Designing an antibody Fv against a UPF0102 protein

The target is the UPF0102 protein DIW44_01500 from Chloroflexota, possibly a single domain of it. The site spans a helix rich in acidic residues, neighbouring strands and loops, and the chain's C-terminal end.

Target sequence: MGKWGEDCAFTFLESKGFTMMARNVRTPAGEIDLIALDNGCAVFVEVKTRSHHQAGYPEEAVTEEKLEHMIDSAEHWLQDHTEYENNWRLDVVAVTGEINTQNPQIEWFENAA

Starting antibody Fv: VH: QVQLVQSGAEVKKPGASVKVSCKASGFTFRINRIHWVRQAPGQRLEWMGWIQPFNGNTIYDAKFQGRVTITRDTSASTAYMELSSLRSEDTAVYYCARSGFYPAEDNVWGQGTLVTVSS VL: DIVMTQSPDSLAVSLGERATINCKSSQSLKSSGSDIDGLAWYQQKPGQPPKLLIYWASTRASGVPDRFSGSGSGTDFTLTISSLQAEDVAVYYCKQAYTGDTFGGGTKVEIK

Computed backbone of the complex, before any changes:
């Protein structure tokens, strides 16, 4: 599930012209699913995979706790990549579909927090 | 308690700049967007832009691009809005407001700051 | 750029009667694959900051009386006050939060 969702998000972001830099990056504060470049901006991506779209509820939303961990993880990575320390953001890519389908639904939330 | 407290009223001459502060308390400042909205006397609300405190990223409405600068000091839990090259039509009440990760789930407004631009 | 159009500009309604305010956006306020509309309603009384009434088109904010309800989807939205009370005299704004933020022009509600 997670590998498939990350592969889908990776391909989607490539199709948007992003340069994909890294996947599954471990930091002391947690793991970063994808790191990409968009015109010199470092984009830290959380990938959310689900089998069906849930209406009316933000269960797939990034909680305050998760958001804090994403920020801390990105800041750790930026300590070793200081060229991006003033030009970065967080995005969320939600991938909806059954594992290994070729046409998943993708929602891309730029500046997710 | 959750609140946003703004700096006091200002009187400015045309061509000057004004900087309004917005201090947050009772919530985690660095993960909540801060918006700036103004309202001229008898006029509609006008959105000016927002800032993400954790990275300092901003988005401005096209009407204010080039004249507005939104900043923050995360250690002071404070956002700032500076408007330059003031004109009489910039006379308005300026509000800051918080939104959470999803817009409109929790929306806290500052008390407003009257900025009067007169010669 | 999303344009938000409210109607009417002003509305006079007798106490206890229904008030209906419309808001139309120039494009859909739903993200792809989401049933959530990025539309909110605010109430503003003179000398006060706006107060959130409704978010996600139809969800009532905490502490907002049951007489306030929101409906609609996509591009067409409605705020309804089922039984107007004296304290409901205010200007009402819709706001999109799909991309940037944009307020409607406002609707002044008065007692007839």

Residues are numbered sequentially along each chain. Every structure here is computed, as is every judgement that a change strengthens, weakens or preserves binding. Each mutant is made from the running best, initially the starting design, and compared with it.

We begin with heavy-chain I31N/N55M. Ile31, in CDR-H1, lies against target Glu64, Leu67 and Ile71, while Asn55, in CDR-H2, touches target Trp88 and hydrogen-bonds to its backbone. The I31N/N55M form is predicted to grip the target far less tightly. No reliable pose emerges. Asparagine may suit the hydrophobic helix patch poorly, and methionine cannot replace the hydrogen bond, but either edit could be responsible.

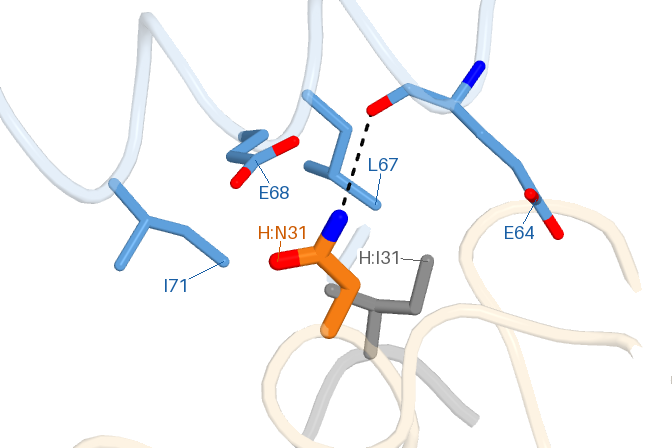
Heavy-chain I31N beside target Glu64, Leu67, Glu68 and Ile71, with the old side chain gray, the new one orange and target residues blue. Dashes in these pictures mark polar contacts in a single prediction; some don't hold up in repeat predictions, and the text doesn't count them.

In heavy-chain R30V/N57W, Arg30 starts out salt-bridged to target Asp72 and Glu75, and Asn57 hydrogen-bonded to the target's Trp88 backbone. Grafting the pair onto the running best greatly loosens its predicted grip. The complex is too uncertain to read, though lost charge pairing or the bulk of tryptophan could explain the result.

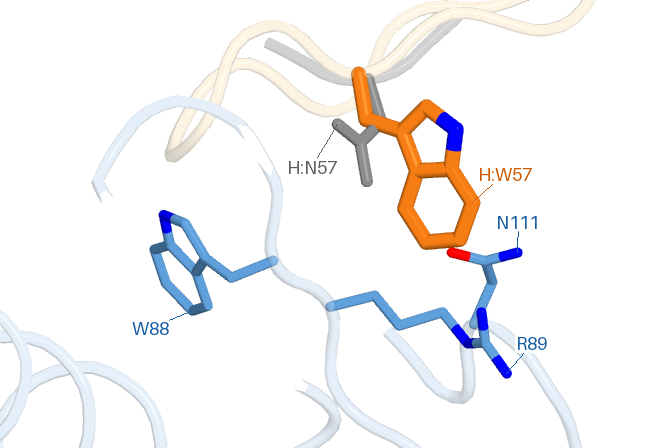
Heavy-chain N57W, laid onto the earlier pose, near target Trp88, Arg89 and Asn111.

Heavy-chain I31F puts an aromatic ring where isoleucine meets target Glu64, Leu67 and Ile71. The computed verdict is that it strongly destabilizes binding. There is no dependable pose, but this edit stands alone, so hydrophobicity is evidently not enough. The ring is probably too large for the space against the helix.

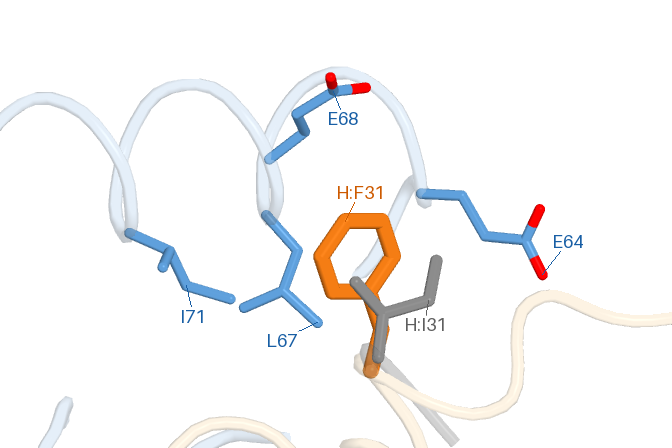
Heavy-chain I31F beside target Glu64, Leu67, Glu68 and Ile71.

Heavy-chain R33V/Y102L changes Arg33, which hydrogen-bonds to the backbone of target Asn111, and Tyr102 in CDR-H3, which rests on target Ala61. In this model, the pair appears to leave the binder much worse at binding. Its placement is unresolved. Valine cannot supply arginine's hydrogen bond, but this mutant alone cannot separate the edits.

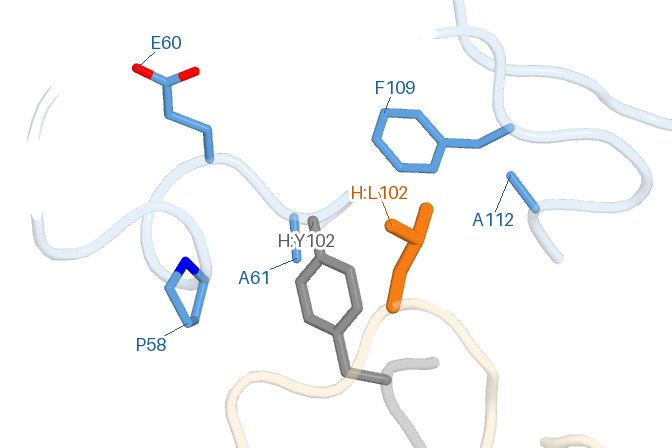
Heavy-chain Y102L near target Pro58, Glu60, Ala61, Phe109 and Ala112.

Heavy-chain R30G/Y102P removes the arginine paired with target Asp72 and Glu75 and the tyrosine touching target Ala61. Predicted affinity falls far below that of the running best, with no trustworthy pose. Both mutants lacking Arg30 fare badly, which suggests that its charge matters, although each carries another edit and proline may distort CDR-H3.

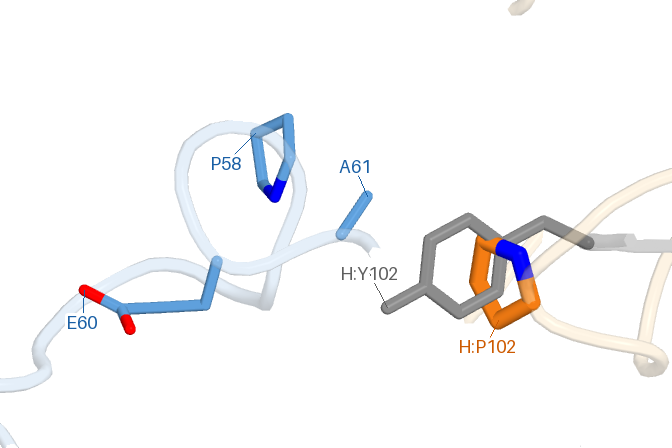
Heavy-chain Y102P near target Pro58, Glu60 and Ala61.

Heavy-chain T28S/Y102L replaces Thr28, which only grazes target Glu68, and again Tyr102, the neighbour of target Ala61. This form is predicted to grip the target more tightly, and it becomes the running best. Ser28 hydrogen-bonds to Glu68, and Leu102 lies against target Glu59 and Glu60. Heavy-chain Arg30 adds a salt bridge to Glu68 and contact with target Ile71, while heavy-chain Phe101 reaches Glu59. Both loops seem better seated, though neither edit can take sole credit. Since leucine is acceptable here, R33V becomes the likelier culprit in the earlier pair.

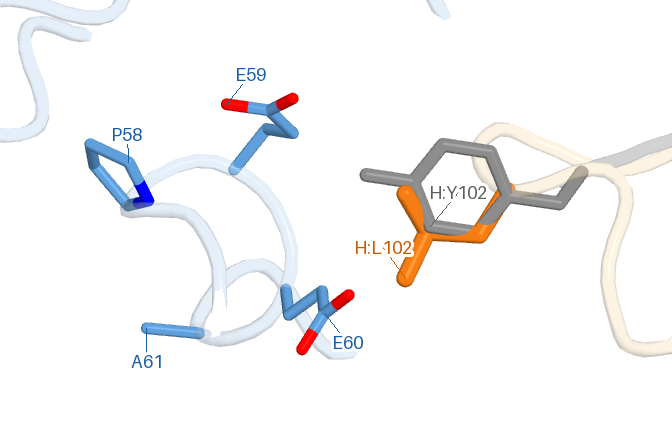
Heavy-chain Y102L beside target Pro58, Glu59, Glu60 and Ala61.

Heavy-chain I31V shortens the isoleucine that now touches target Glu64, Leu67 and Glu68. Grafting it onto the running best improves the modelled grip, so it is carried forward. Valine keeps those contacts. Target Glu64 gains hydrogen bonds from heavy-chain Asn32 and the Ser28 backbone, and light-chain Asp35 bonds to target Gln105, although heavy-chain Gln52 releases the backbone of target Asn111 and Ala112. A smaller hydrophobic residue may let CDR-H1 settle closer to the helix, which also fits the results with asparagine and phenylalanine.

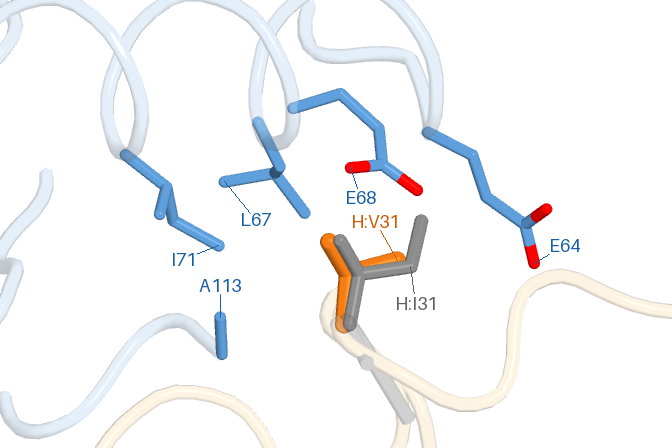
Heavy-chain I31V among target Glu64, Leu67, Glu68, Ile71 and Ala113.

Heavy-chain F101P replaces a ring nestled among target Glu59, Val62, Val92, Phe109 and Ala112. The edit is computed to destabilize binding and is dropped. The pose shifts, leaving proline against target Thr63 and Glu64. Heavy-chain Ser28 loses its backbone bond to Glu64, heavy-chain Leu102 leaves Glu59, and light-chain Ser34 releases target Glu107. Proline probably cannot fill the largely hydrophobic hollow that anchors the loop.

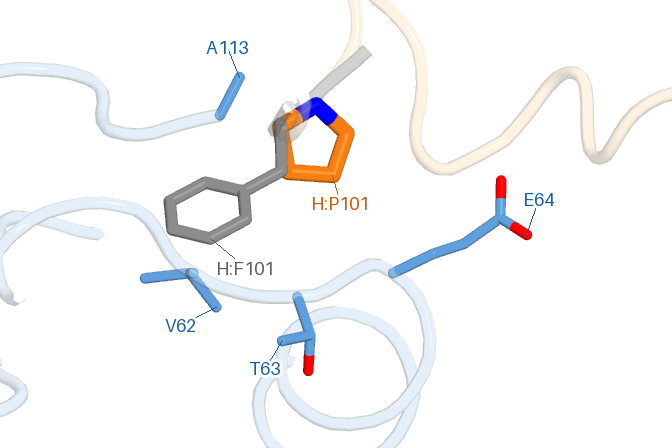
Heavy-chain F101P, with the old binder laid onto the new pose, near target Val62, Thr63, Glu64 and Ala113.

The next mutant joins heavy-chain A104P to light-chain S34N. Ala104 has no lasting target contact, and Ser34, in CDR-L1, hydrogen-bonds to target Glu107. In this model, A104P/S34N appears to leave the binder better at binding, and it becomes the running best. Asn34 lies against target Glu107 and Phe109 and bonds to the Trp108 backbone. Heavy-chain Leu102 gains a backbone-to-backbone bond with target Val62, Gln52 regains the target's Ala112 backbone, and Phe101 touches target Asn111. Light-chain Asp35 loses its hold on target Gln105 and Glu107. Pro104 makes no steady contact but may stiffen CDR-H3, while the amide may suit the exposed strand backbone. Either could account for the gain.

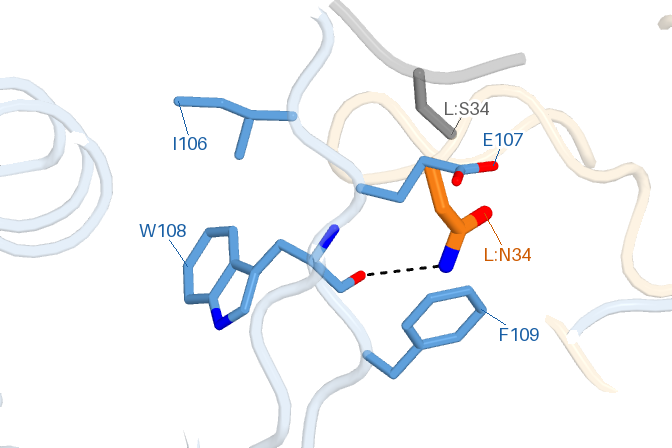
Light-chain S34N beside target Ile106, Glu107, Trp108 and Phe109.

Light-chain S31N/A97D alters residues in CDR-L1 and CDR-L3 that have no consistent target contact. Predicted affinity stays about level with the running best, which stands. Asn31 just brushes target Trp108, Asp97 finds no partner, and light-chain Trp56 leaves target Pro58. These changes seem too peripheral to matter much.

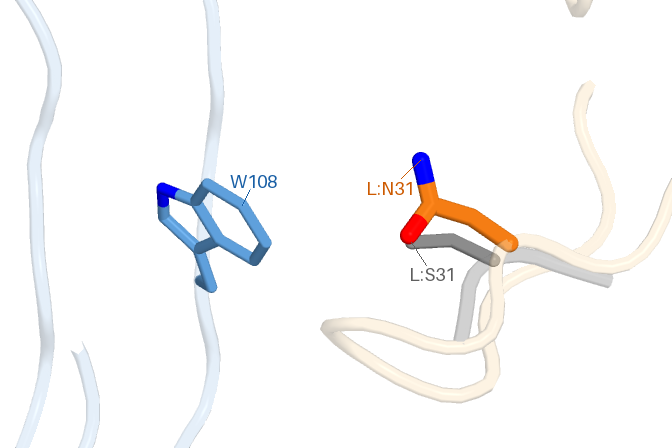
Light-chain S31N near target Trp108.

Heavy-chain G100I comes with light-chain I36L. Gly100 does not steadily touch the target, whereas Ile36 rests on target Phe109. The G100I/I36L form is expected to grip about as tightly and is not adopted. Leucine keeps the Phe109 contact, as suits a similar hydrophobe, and Ile100 adds none. Heavy-chain Asn55 loses its bond to target Trp88 and Phe101 its contact with target Val62; the contacts do not explain why this costs so little.

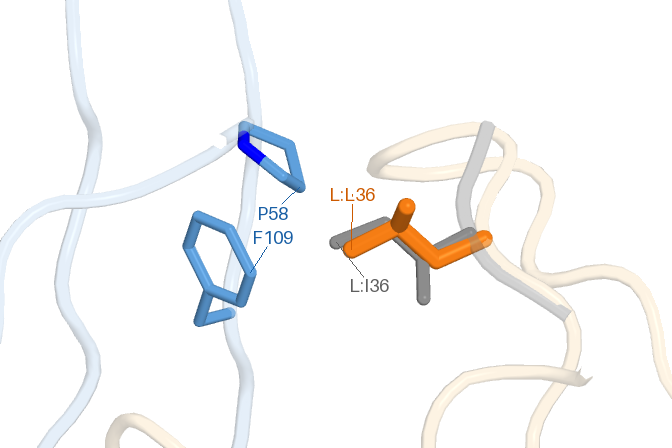
Light-chain I36L beside target Pro58 and Phe109.

Light-chain A97D, now alone, puts a charge at a position without regular target contact. Grafting it onto the running best leaves the predicted grip essentially unchanged, so alanine stays. Aspartate also makes no contact and is presumably too distant to feel the acidic target much.

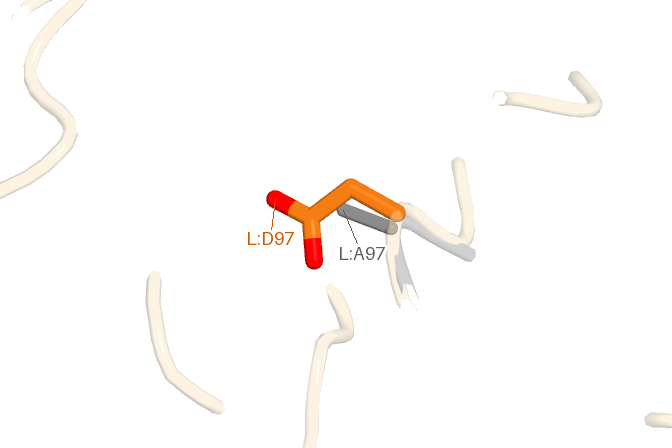
Light-chain A97D, with no target residue close enough to draw.

Light-chain G38L adds bulk at a CDR-L1 glycine with no stable target contact. The computed verdict is roughly neutral for binding, and the running best is unchanged. Leucine does not engage the target either, and heavy-chain Phe101 slips from target Asn111. Added hydrophobic surface seems to offer little without a partner.

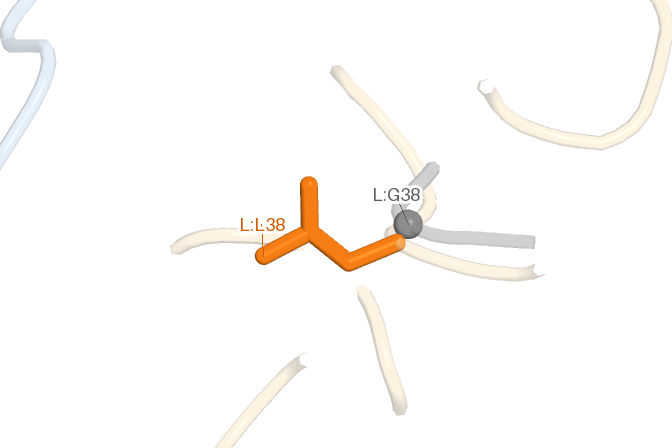
Light-chain G38L, with no target residue within drawing range.

Heavy-chain N32S shortens the side chain that hydrogen-bonds to target Glu64. In this model, it appears to leave the binder worse at binding, so Asn32 stays. Serine has no steady contact and is probably too short to reach the carboxylate. Heavy-chain Gln52 also loses a bond to target Asn111, and a new contact between light-chain Trp56 and target Tyr57 apparently does not compensate.

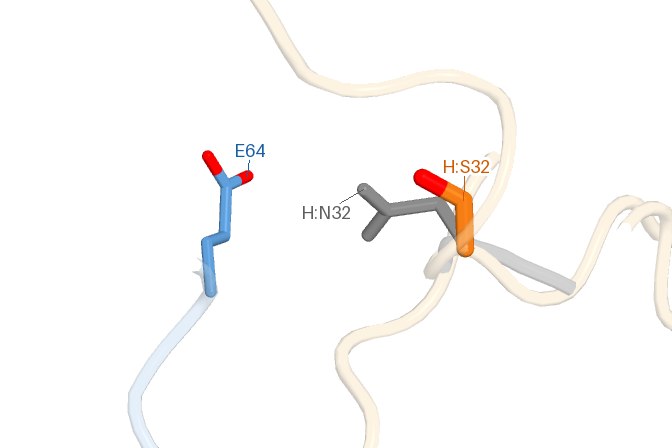
Heavy-chain N32S near target Glu64.

Heavy-chain F101V/L102N changes adjacent CDR-H3 residues. Phe101 touches target Val62, Val92, Phe109, Asn111 and Ala112, while Leu102 touches Glu59, Val62 and Phe109 and pairs its backbone with Val62. Predicted affinity is greatly diminished versus the running best. The binder shifts, placing Val101 against target Glu64 and Leu67 and Asn102 against Ala61. Heavy-chain Pro103 leaves Ala61 and Gln52 rearranges its bonds, while heavy-chain Trp50 meets target Asn111 and light-chain Ser31 bonds to target Glu107. As with proline, a smaller residue at 101 probably vacates the hollow, and the polar Asn102 may add to the loss.

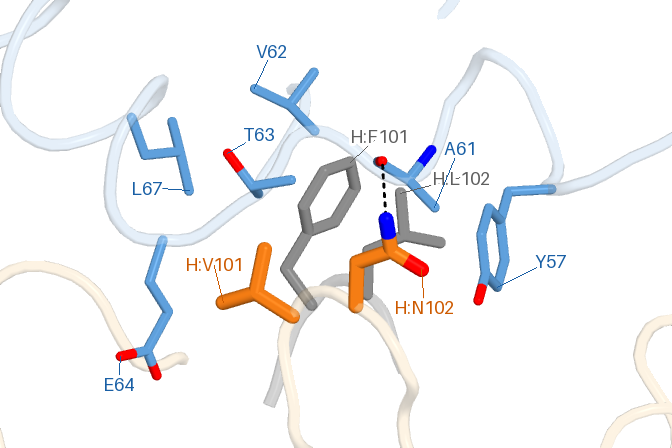
Heavy-chain F101V/L102N, with the old binder laid onto the new pose, near target Tyr57, Ala61, Val62, Thr63, Glu64 and Leu67.

The best design overall carries heavy-chain T28S/I31V/Y102L/A104P and light-chain S34N. It is predicted to bind far better than the start, with a confidently modelled interface.

Final antibody Fv: VH: QVQLVQSGAEVKKPGASVKVSCKASGFSFRVNRIHWVRQAPGQRLEWMGWIQPFNGNTIYDAKFQGRVTITRDTSASTAYMELSSLRSEDTAVYYCARSGFLPPEDNVWGQGTLVTVSS VL: DIVMTQSPDSLAVSLGERATINCKSSQSLKSSGNDIDGLAWYQQKPGQPPKLLIYWASTRASGVPDRFSGSGSGTDFTLTISSLQAEDVAVYYCKQAYTGDTFGGGTKVEIK

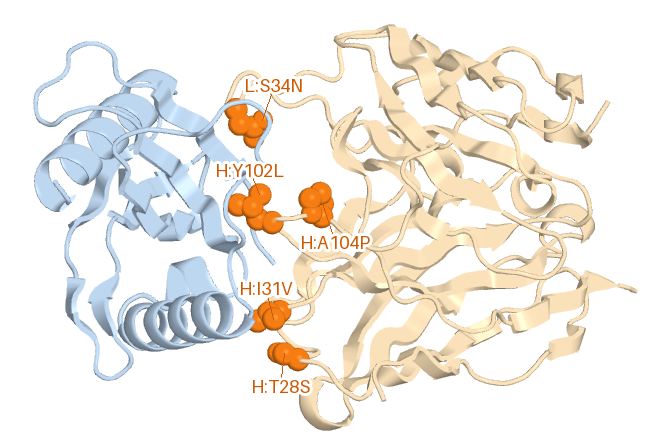
The whole final complex, with the target pale blue, the binder pale orange and side chains that differ from the start as orange spheres.

Along the target's acidic helix, the predictions favor heavy-chain Arg30 facing Glu68, Asp72 and Glu75, hydrogen-bond donors at 28 and 32 that reach Glu68 and Glu64, and a small hydrophobe at 31 against Leu67. They favor a large aromatic at heavy-chain 101 among target Val62, Val92 and Phe109, with Leu102 alongside. Heavy-chain Phe54, never varied, covers target Ile71, Trp88 and Leu90.

The target's exposed backbone appears to want polar partners: heavy-chain Arg33 and Gln52 at the C-terminal end, and light-chain Asn34 at Trp108, an edit assessed only together with heavy-chain Pro104. The predictions argue against bulk at heavy-chain 31, shrinking 32 or 101 and, less certainly, removing either CDR-H1 arginine. The edits tried at light-chain 31, 38 and 97, at or beyond the rim of the interface, offer no predicted gain.